The target is an antibiotic biosynthesis monooxygenase from Bacteroidota.

Target sequence: MIIRIVKMTFLPEGIPDFLSLFEARKSQIRSQEGCTHLELLKDLAQDNIYFTYSYWEDPKYLEQYRNSAFFADTWAKTKALFQDKAQAWSVVREVVLA

Starting nanobody, numbered sequentially along the chain: EVQLAESGGGLVEPGGSLRLSCAASGRLFRDALMGWGRQAPGKQRELVATISTDGRTDYVDSVKGRFTISRDNAKNTVYLQMNSLKPEDTAVYYCNAILEDDSGYIDDSWGQGTQVTVSS

Predicted complex (target, then binder):
Amino acid sequence: MIIRIVKMTFLPEGIPDFLSLFEARKSQIRSQEGCTHLELLKDLAQDNIYFTYSYWEDPKYLEQYRNSAFFADTWAKTKALFQDKAQAWSVVREVVLA
Amino acid sequence: EVQLAESGGGLVEPGGSLRLSCAASGRLFRDALMGWGRQAPGKQRELVATISTDGRTDYVDSVKGRFTISRDNAKNTVYLQMNSLKPEDTAVYYCNAILEDDSGYIDDSWGQGTQVTVSS
Repeated sequence: MIIRIVKMTFLPEGIPDFLSLFEARKSQIRSQEGCTHLELLKDLAQDNIYFTYSYWEDPKYLEQYRNSAFFADTWAKTKALFQDKAQAWSVVREVVLA
Repeated sequence: EVQLAESGGGLVEPGGSLRLSCAASGRLFRDALMGWGRQAPGKQRELVATISTDGRTDYVDSVKGRFTISRDNAKNTVYLQMNSLKPEDTAVYYCNAILEDDSGYIDDSWGQGTQVTVSS
């Protein structure tokens, strides 16, 4: 199980367009093969910083999504709203406490 | 940095074919997700085809079965073979590259575009 975290920093004036885009696309992202969880997170201190937080059953499904035309289109539209370059991490749970 | 230059657009009759080419510069071409987008008059640009570094392809439904994307990594070139063209395919076609670097930063590039017009 892979956790994919993408940090995005938006131009403040682009935030409404980003939220509309995410609302339009979130169900299709969540329905991707191997995707088991999707959240949009907002930084507590900086209103223009958002994160996507998603779970994938296996690295192959994340790669399949990231190589899709759907991802490429969504990314291009989202990137147009950035103030800074996005950064992403693919991680596994090393320790979990109940 | 990846620089992209498209060619091969033109005027074609419905049912015709065109082959677009995208020449990329820079050593990072081999690591990029490559794609073709298009922008019809008065519409938003949309990605229609992608090809991964290992050659896996994806298409939107409106072009599936008619368009074929391919890449030649030795020549740093991506192609879009467009068959059975329809007036609805009329657009400026843009080459696209998406790259995630070793530090996790994600960037993309677009070419200048090549016009495709499908008209009788």

Every structure and binding effect described here is a computational prediction, not a measurement.

In CDR2, the binder's T53 has no steady contact with the target. Does changing T to P at position 53 tend to improve or spoil predicted binding? It tends to improve it, and the edited design becomes the parent, the best so far, on which the next trial builds. P53 only grazes the target's N67, so any benefit may come from proline stiffening the loop.

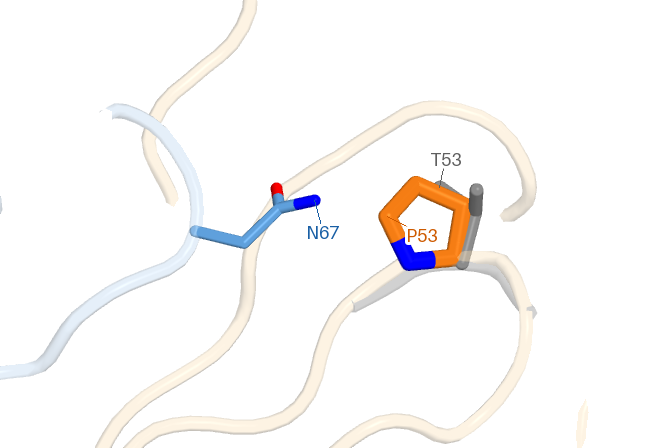
T to P at position 53 beside the target's N67, with the old side chain gray, the new one orange and the target blue. Here and below, any dashes link polar atoms that lie close in one sampled model; the description keeps to bonds found in a majority of the models.

The binder's R56, in CDR2, brushes the target's E63 and N67, while Y105, in CDR3, rests against the target's Q87. Do R to S at position 56 and Y to E at position 105 make the binder stick better? No, predicted binding is worse, and the parent stays. S56 has no steady contact, E105 only skims the target's K85, A86 and Q87, and the binder's T50 loses a hydrogen bond to the target's A69 backbone. Lost aromatic packing may contribute, but the edits cannot be separated.

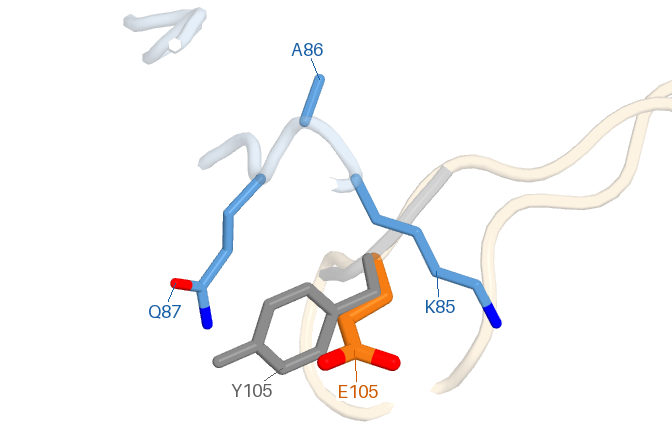
Y to E at position 105, with the target's K85, A86 and Q87.

In CDR3, I106 lies against the target's W75 and forms a backbone hydrogen bond with its A86. How should I to G at position 106 rank against the parent? Below it in predicted binding, so the edit is dropped. G106 trades both contacts for a backbone bond to the target's K79. The binder's Y105 now meets W75, and its E100 loses a salt bridge to the target's R4. Removing the side chain probably lets the loop slip.

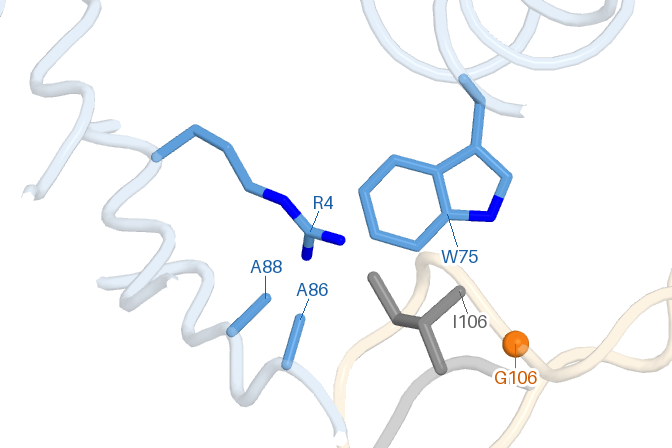
I to G at position 106, with the target's R4, W75, A86 and A88.

The backbone of S103, in CDR3, hydrogen-bonds to the target's Q87. With S to R at position 103, is predicted binding better, worse or the same? Better, and the edit is kept. R103 makes the same bond, while the binder's D107 stops packing against the target's K85. These contacts do not explain the gain.

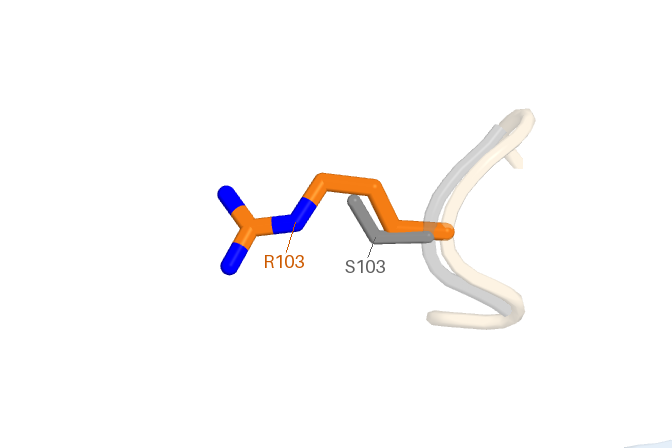
S to R at position 103, with no target residue near enough to draw.

The binder's G104 pairs backbone to backbone with the target's A88, as I106 does with A86 while touching W75. Where does a design with G to S at position 104 and I to V at position 106 land relative to the parent? Far below it in predicted binding, and both edits are discarded. No reliable bound structure emerges. The loop may need glycine's flexibility, isoleucine's reach, or both.

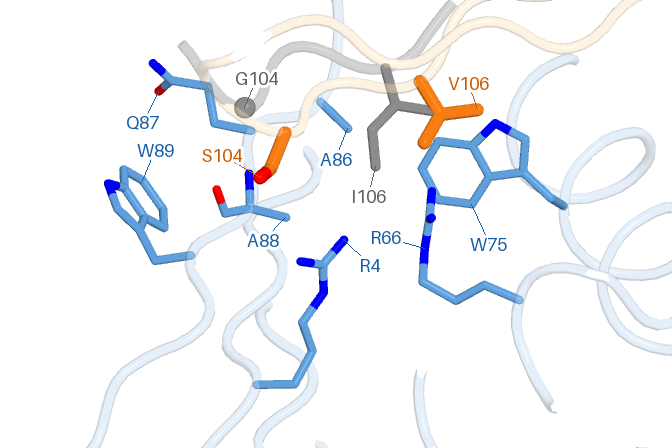
G to S at position 104 and I to V at position 106, with target residues including W75, A86 and A88.

The parent's I106 still contacts the target's W75 and A86. Does I to Q at position 106 tend to improve or spoil predicted binding? It spoils it badly, so the parent stands. Yet Q106 keeps both contacts, packs against A86 and adds a hydrogen bond to the target's R66. Burying a polar amide may carry a cost in this parent, but the contacts alone do not account for the drop.

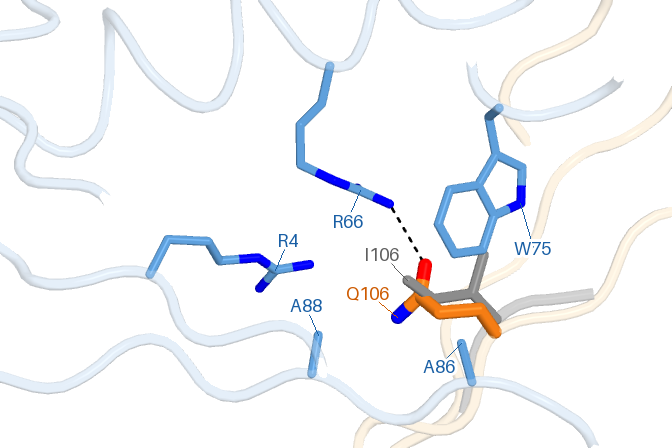
I to Q at position 106, with the target's R4, R66, W75, A86 and A88.

In CDR2, D58 sits against the target's S68 and hydrogen-bonds to the backbone of its A69. Does D to N at position 58 make the binder stick better? No, predicted binding is far worse, and the edit is set aside. The binder has no dependable placement on the target. Since asparagine is nearly the same size, aspartate's charge or its strength as a hydrogen-bond acceptor probably matters.

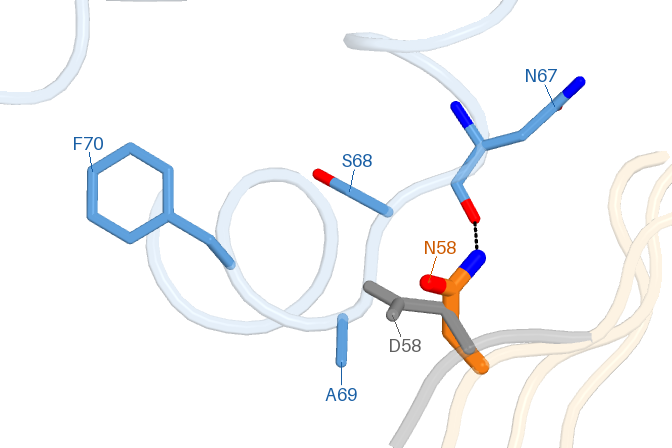
D to N at position 58, with the target's N67, S68, A69 and F70.

The binder thus retains D58 and its hold on the target's S68 and A69. How should D to W at position 58 rank? Below the parent in predicted binding, so aspartate stays. W58 leans on A69 without the hydrogen bond. Some packing appears elsewhere, but the binder's R45, L47 and T50 lose hydrogen bonds to the target's K77, D73 and N67, respectively. The bulky ring may shift this whole face.

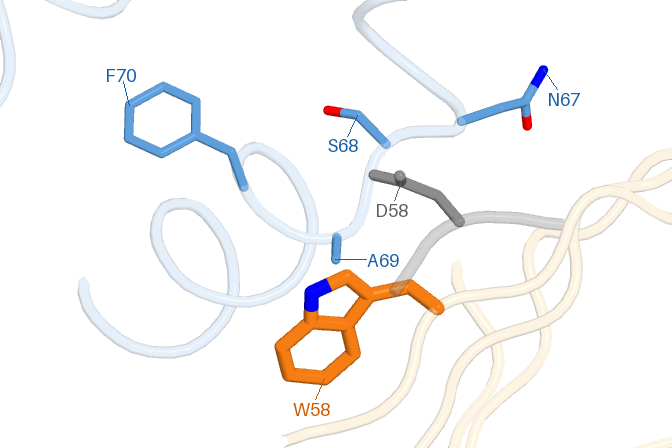
D to W at position 58, with the target's N67, S68, A69 and F70.

In CDR3, E100 forms salt bridges with the target's R4 and R66, and the backbone of R103 bonds to the target's Q87. With E to D at position 100 and R to E at position 103, is predicted binding better, worse or the same? Far worse, and neither edit is kept. All those bonds survive, and neighboring residues even gain packing. The shorter acid or the charge reversal could be responsible, but the contacts do not settle it.

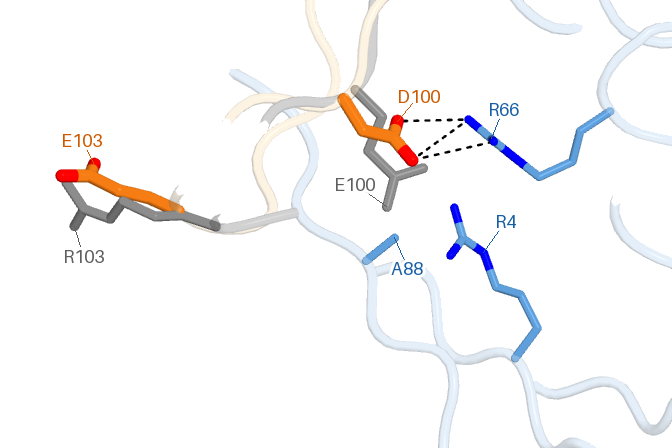
E to D at position 100 and R to E at position 103, with the target's R4, R66 and A88.

D31, in CDR1, has no steady target contact, while I98, in CDR3, packs against the target's A72 and W75. Where do D to K at position 31 and I to H at position 98 leave the design? Above the parent in predicted binding, and both carry forward. K31 remains out of contact, and H98 meets the target's F71 and W75. The binder's D107 regains packing against the target's K85, while its D108 loses a salt bridge to the target's K79. Histidine's ring may suit the aromatic patch, though neither edit is tested alone.

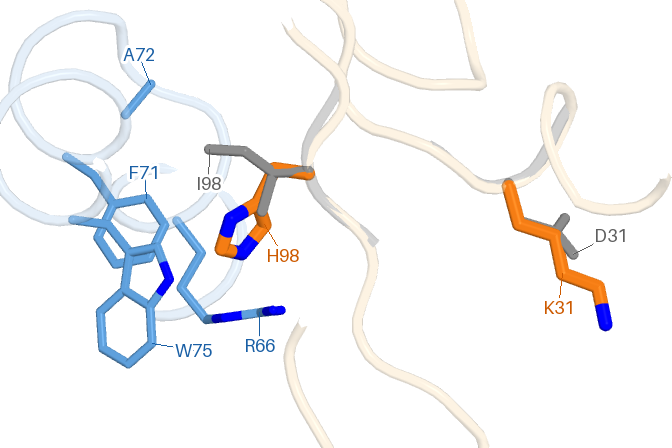
I to H at position 98 and D to K at position 31, with the target's R66, F71, A72 and W75.

L33 in CDR1 touches the target's N67, while Y105 and D108 in CDR3 touch its Q87 and K79, respectively. Do L to F at position 33, Y to W at position 105 and D to F at position 108 tend to improve or spoil predicted binding? They spoil it severely, and the parent is unchanged. Each ring reaches more of the target, with F108 spanning W75, A76 and K79. However, the binder's H98 loses W75 and its D107 loses a salt bridge to K79, suggesting that the combined bulk displaces useful contacts.

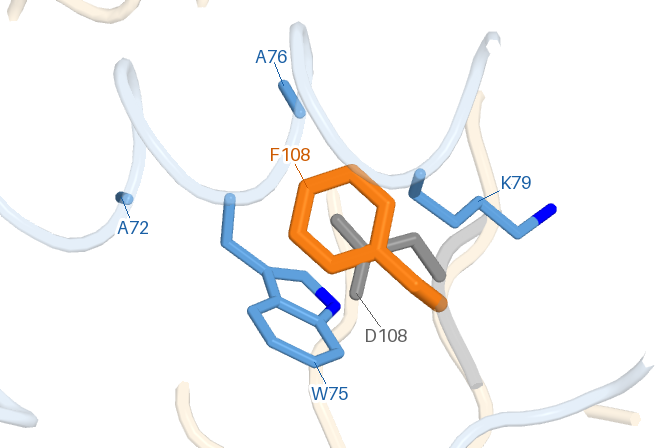
D to F at position 108, with the target's A72, W75, A76 and K79.

The parent's I106 remains against the target's W75, with its backbone bonded to the target's A86. Does I to L at position 106 make the binder stick better? No, predicted binding stays roughly where it was, and isoleucine is retained. L106 preserves both contacts and also touches the target's A88. A hydrophobic side chain of equal size apparently does the same job.

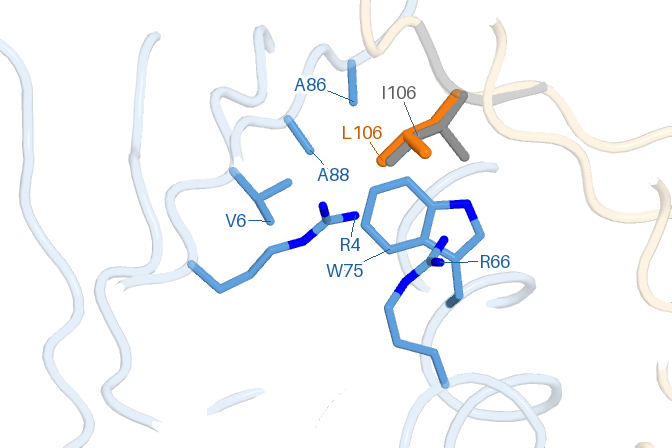
I to L at position 106, with target residues including W75, A86 and A88.

In CDR2, R56 grazes the target's E63 and N67, and Y59 grazes its A69. How should R to Y at position 56 with Y to M at position 59 rank? Above the parent in predicted binding, so both are adopted. Neither new residue holds a steady target contact, leaving the gain unexplained.

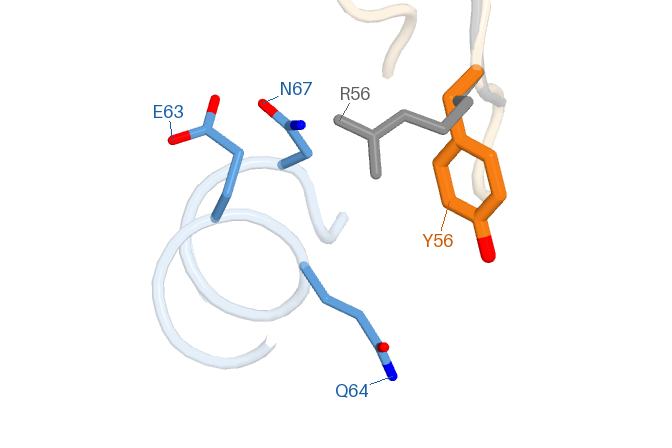
R to Y at position 56, with the target's E63, Q64 and N67.

The binder's M59 has no steady target contact, while I106 holds the target's W75 and A86. With M to Y at position 59 and I to Q at position 106, is predicted binding better, worse or the same? Far worse, and both are dropped. Y59 brushes the target's A69, and Q106 exchanges the old contacts for a backbone bond to the target's K79. The binder's H98, E100 and R103 lose contacts with the target's F71, R4 and Q87, respectively. CDR3 seems to have shifted, though either edit could contribute.

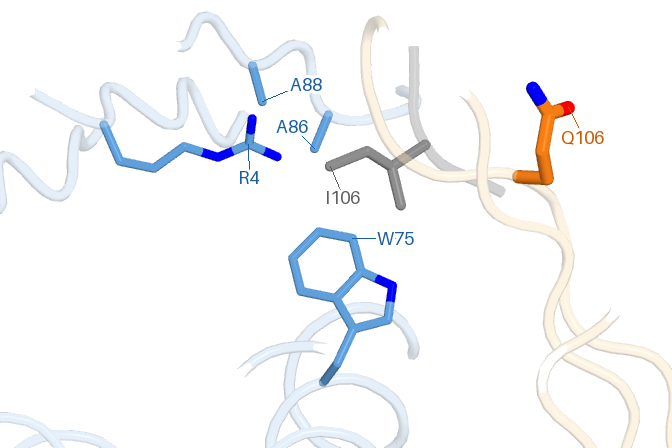
I to Q at position 106, with the target's R4, W75, A86 and A88.

S52, in CDR2, rests against the target's N67, and G104, in CDR3, pairs with the backbone of the target's A88. Where do S to T at position 52 and G to R at position 104 leave the design? Far below the parent in predicted binding, so neither is retained. Both contacts persist and R104 reaches the target's W89, but the binder's R103 loses its bond to the target's Q87. A side chain at 104 may strain the loop, though that edit is never tested alone.

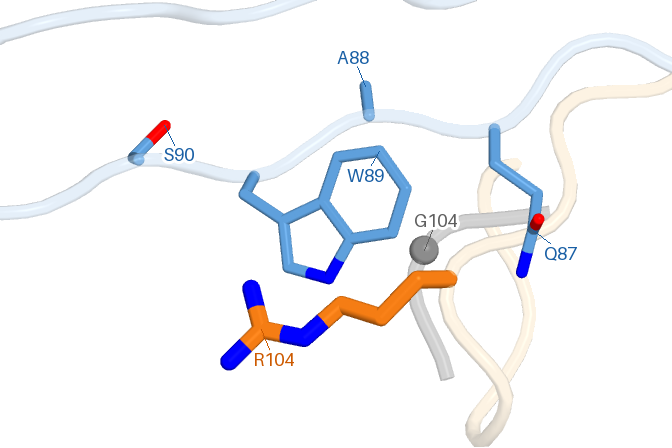
G to R at position 104, with the target's Q87, A88, W89 and S90.

In CDR3, L99 and D102 have no steady target contacts, while I106 engages the target's W75 and A86. Do L to V at position 99, D to E at position 102 and I to Q at position 106 tend to improve or spoil predicted binding? They improve it, and all three are kept. V99 and E102 stay out of contact, while Q106 holds W75 and A86 and hydrogen-bonds to the target's R66. The binder's H98 also bonds to R66 and its D108 to W75, although D107 and D108 lose bonds to the target's K79. Given glutamine's earlier results, its value probably depends on its neighbors, which here may support a polar network.

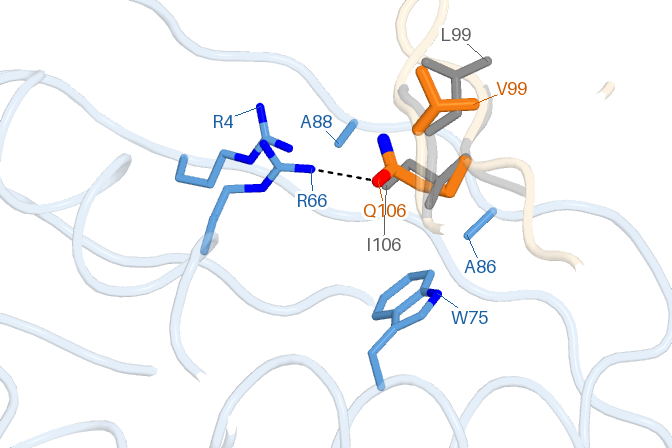
I to Q at position 106 and L to V at position 99, with the target's R4, R66, W75, A86 and A88.

This design is the best overall, with a confidently modelled interface and predicted binding far better than the start.

Final sequence: EVQLAESGGGLVEPGGSLRLSCAASGRLFRKALMGWGRQAPGKQRELVATISPDGYTDMVDSVKGRFTISRDNAKNTVYLQMNSLKPEDTAVYYCNAHVEDERGYQDDSWGQGTQVTVSS

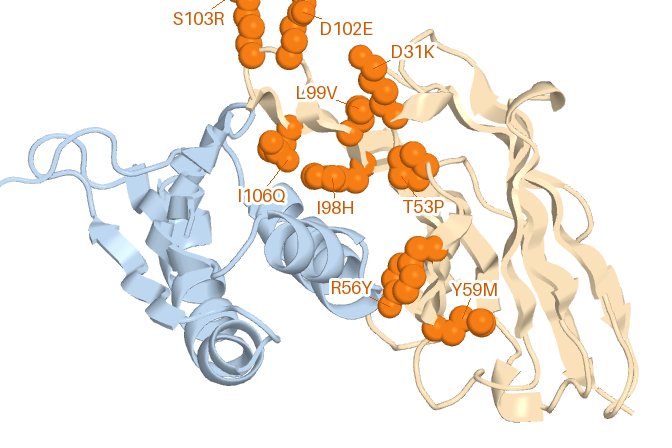
The final complex, with the target pale blue, the binder pale orange and side chains that differ from the start as orange spheres.

The predictions favor a CDR3 whose backbone, from 103 to 106, bonds along the target's A86 to A88, with arginine at 103, glycine at 104 and tyrosine at 105. The target's R4 and R66 are met by glutamate at binder position 100, and its aromatic F71 and W75 by histidine at 98. Position 106 suits isoleucine or leucine against W75, while glutamine is favored only alongside V99 and E102. Aspartates at 107 and 108 face the target's K85 and K79.

Around the target's N67 to A69, the predictions favor aspartate at binder position 58 and proline at 53, supported by L33, T50 and S52. The framework's R45 and L47 hold the target's K77 and D73. Avoid asparagine or tryptophan at 58, glycine at 106 and several bulky aromatics added at once, and be wary of replacing G104. Extra contacts alone do not promise better predicted binding.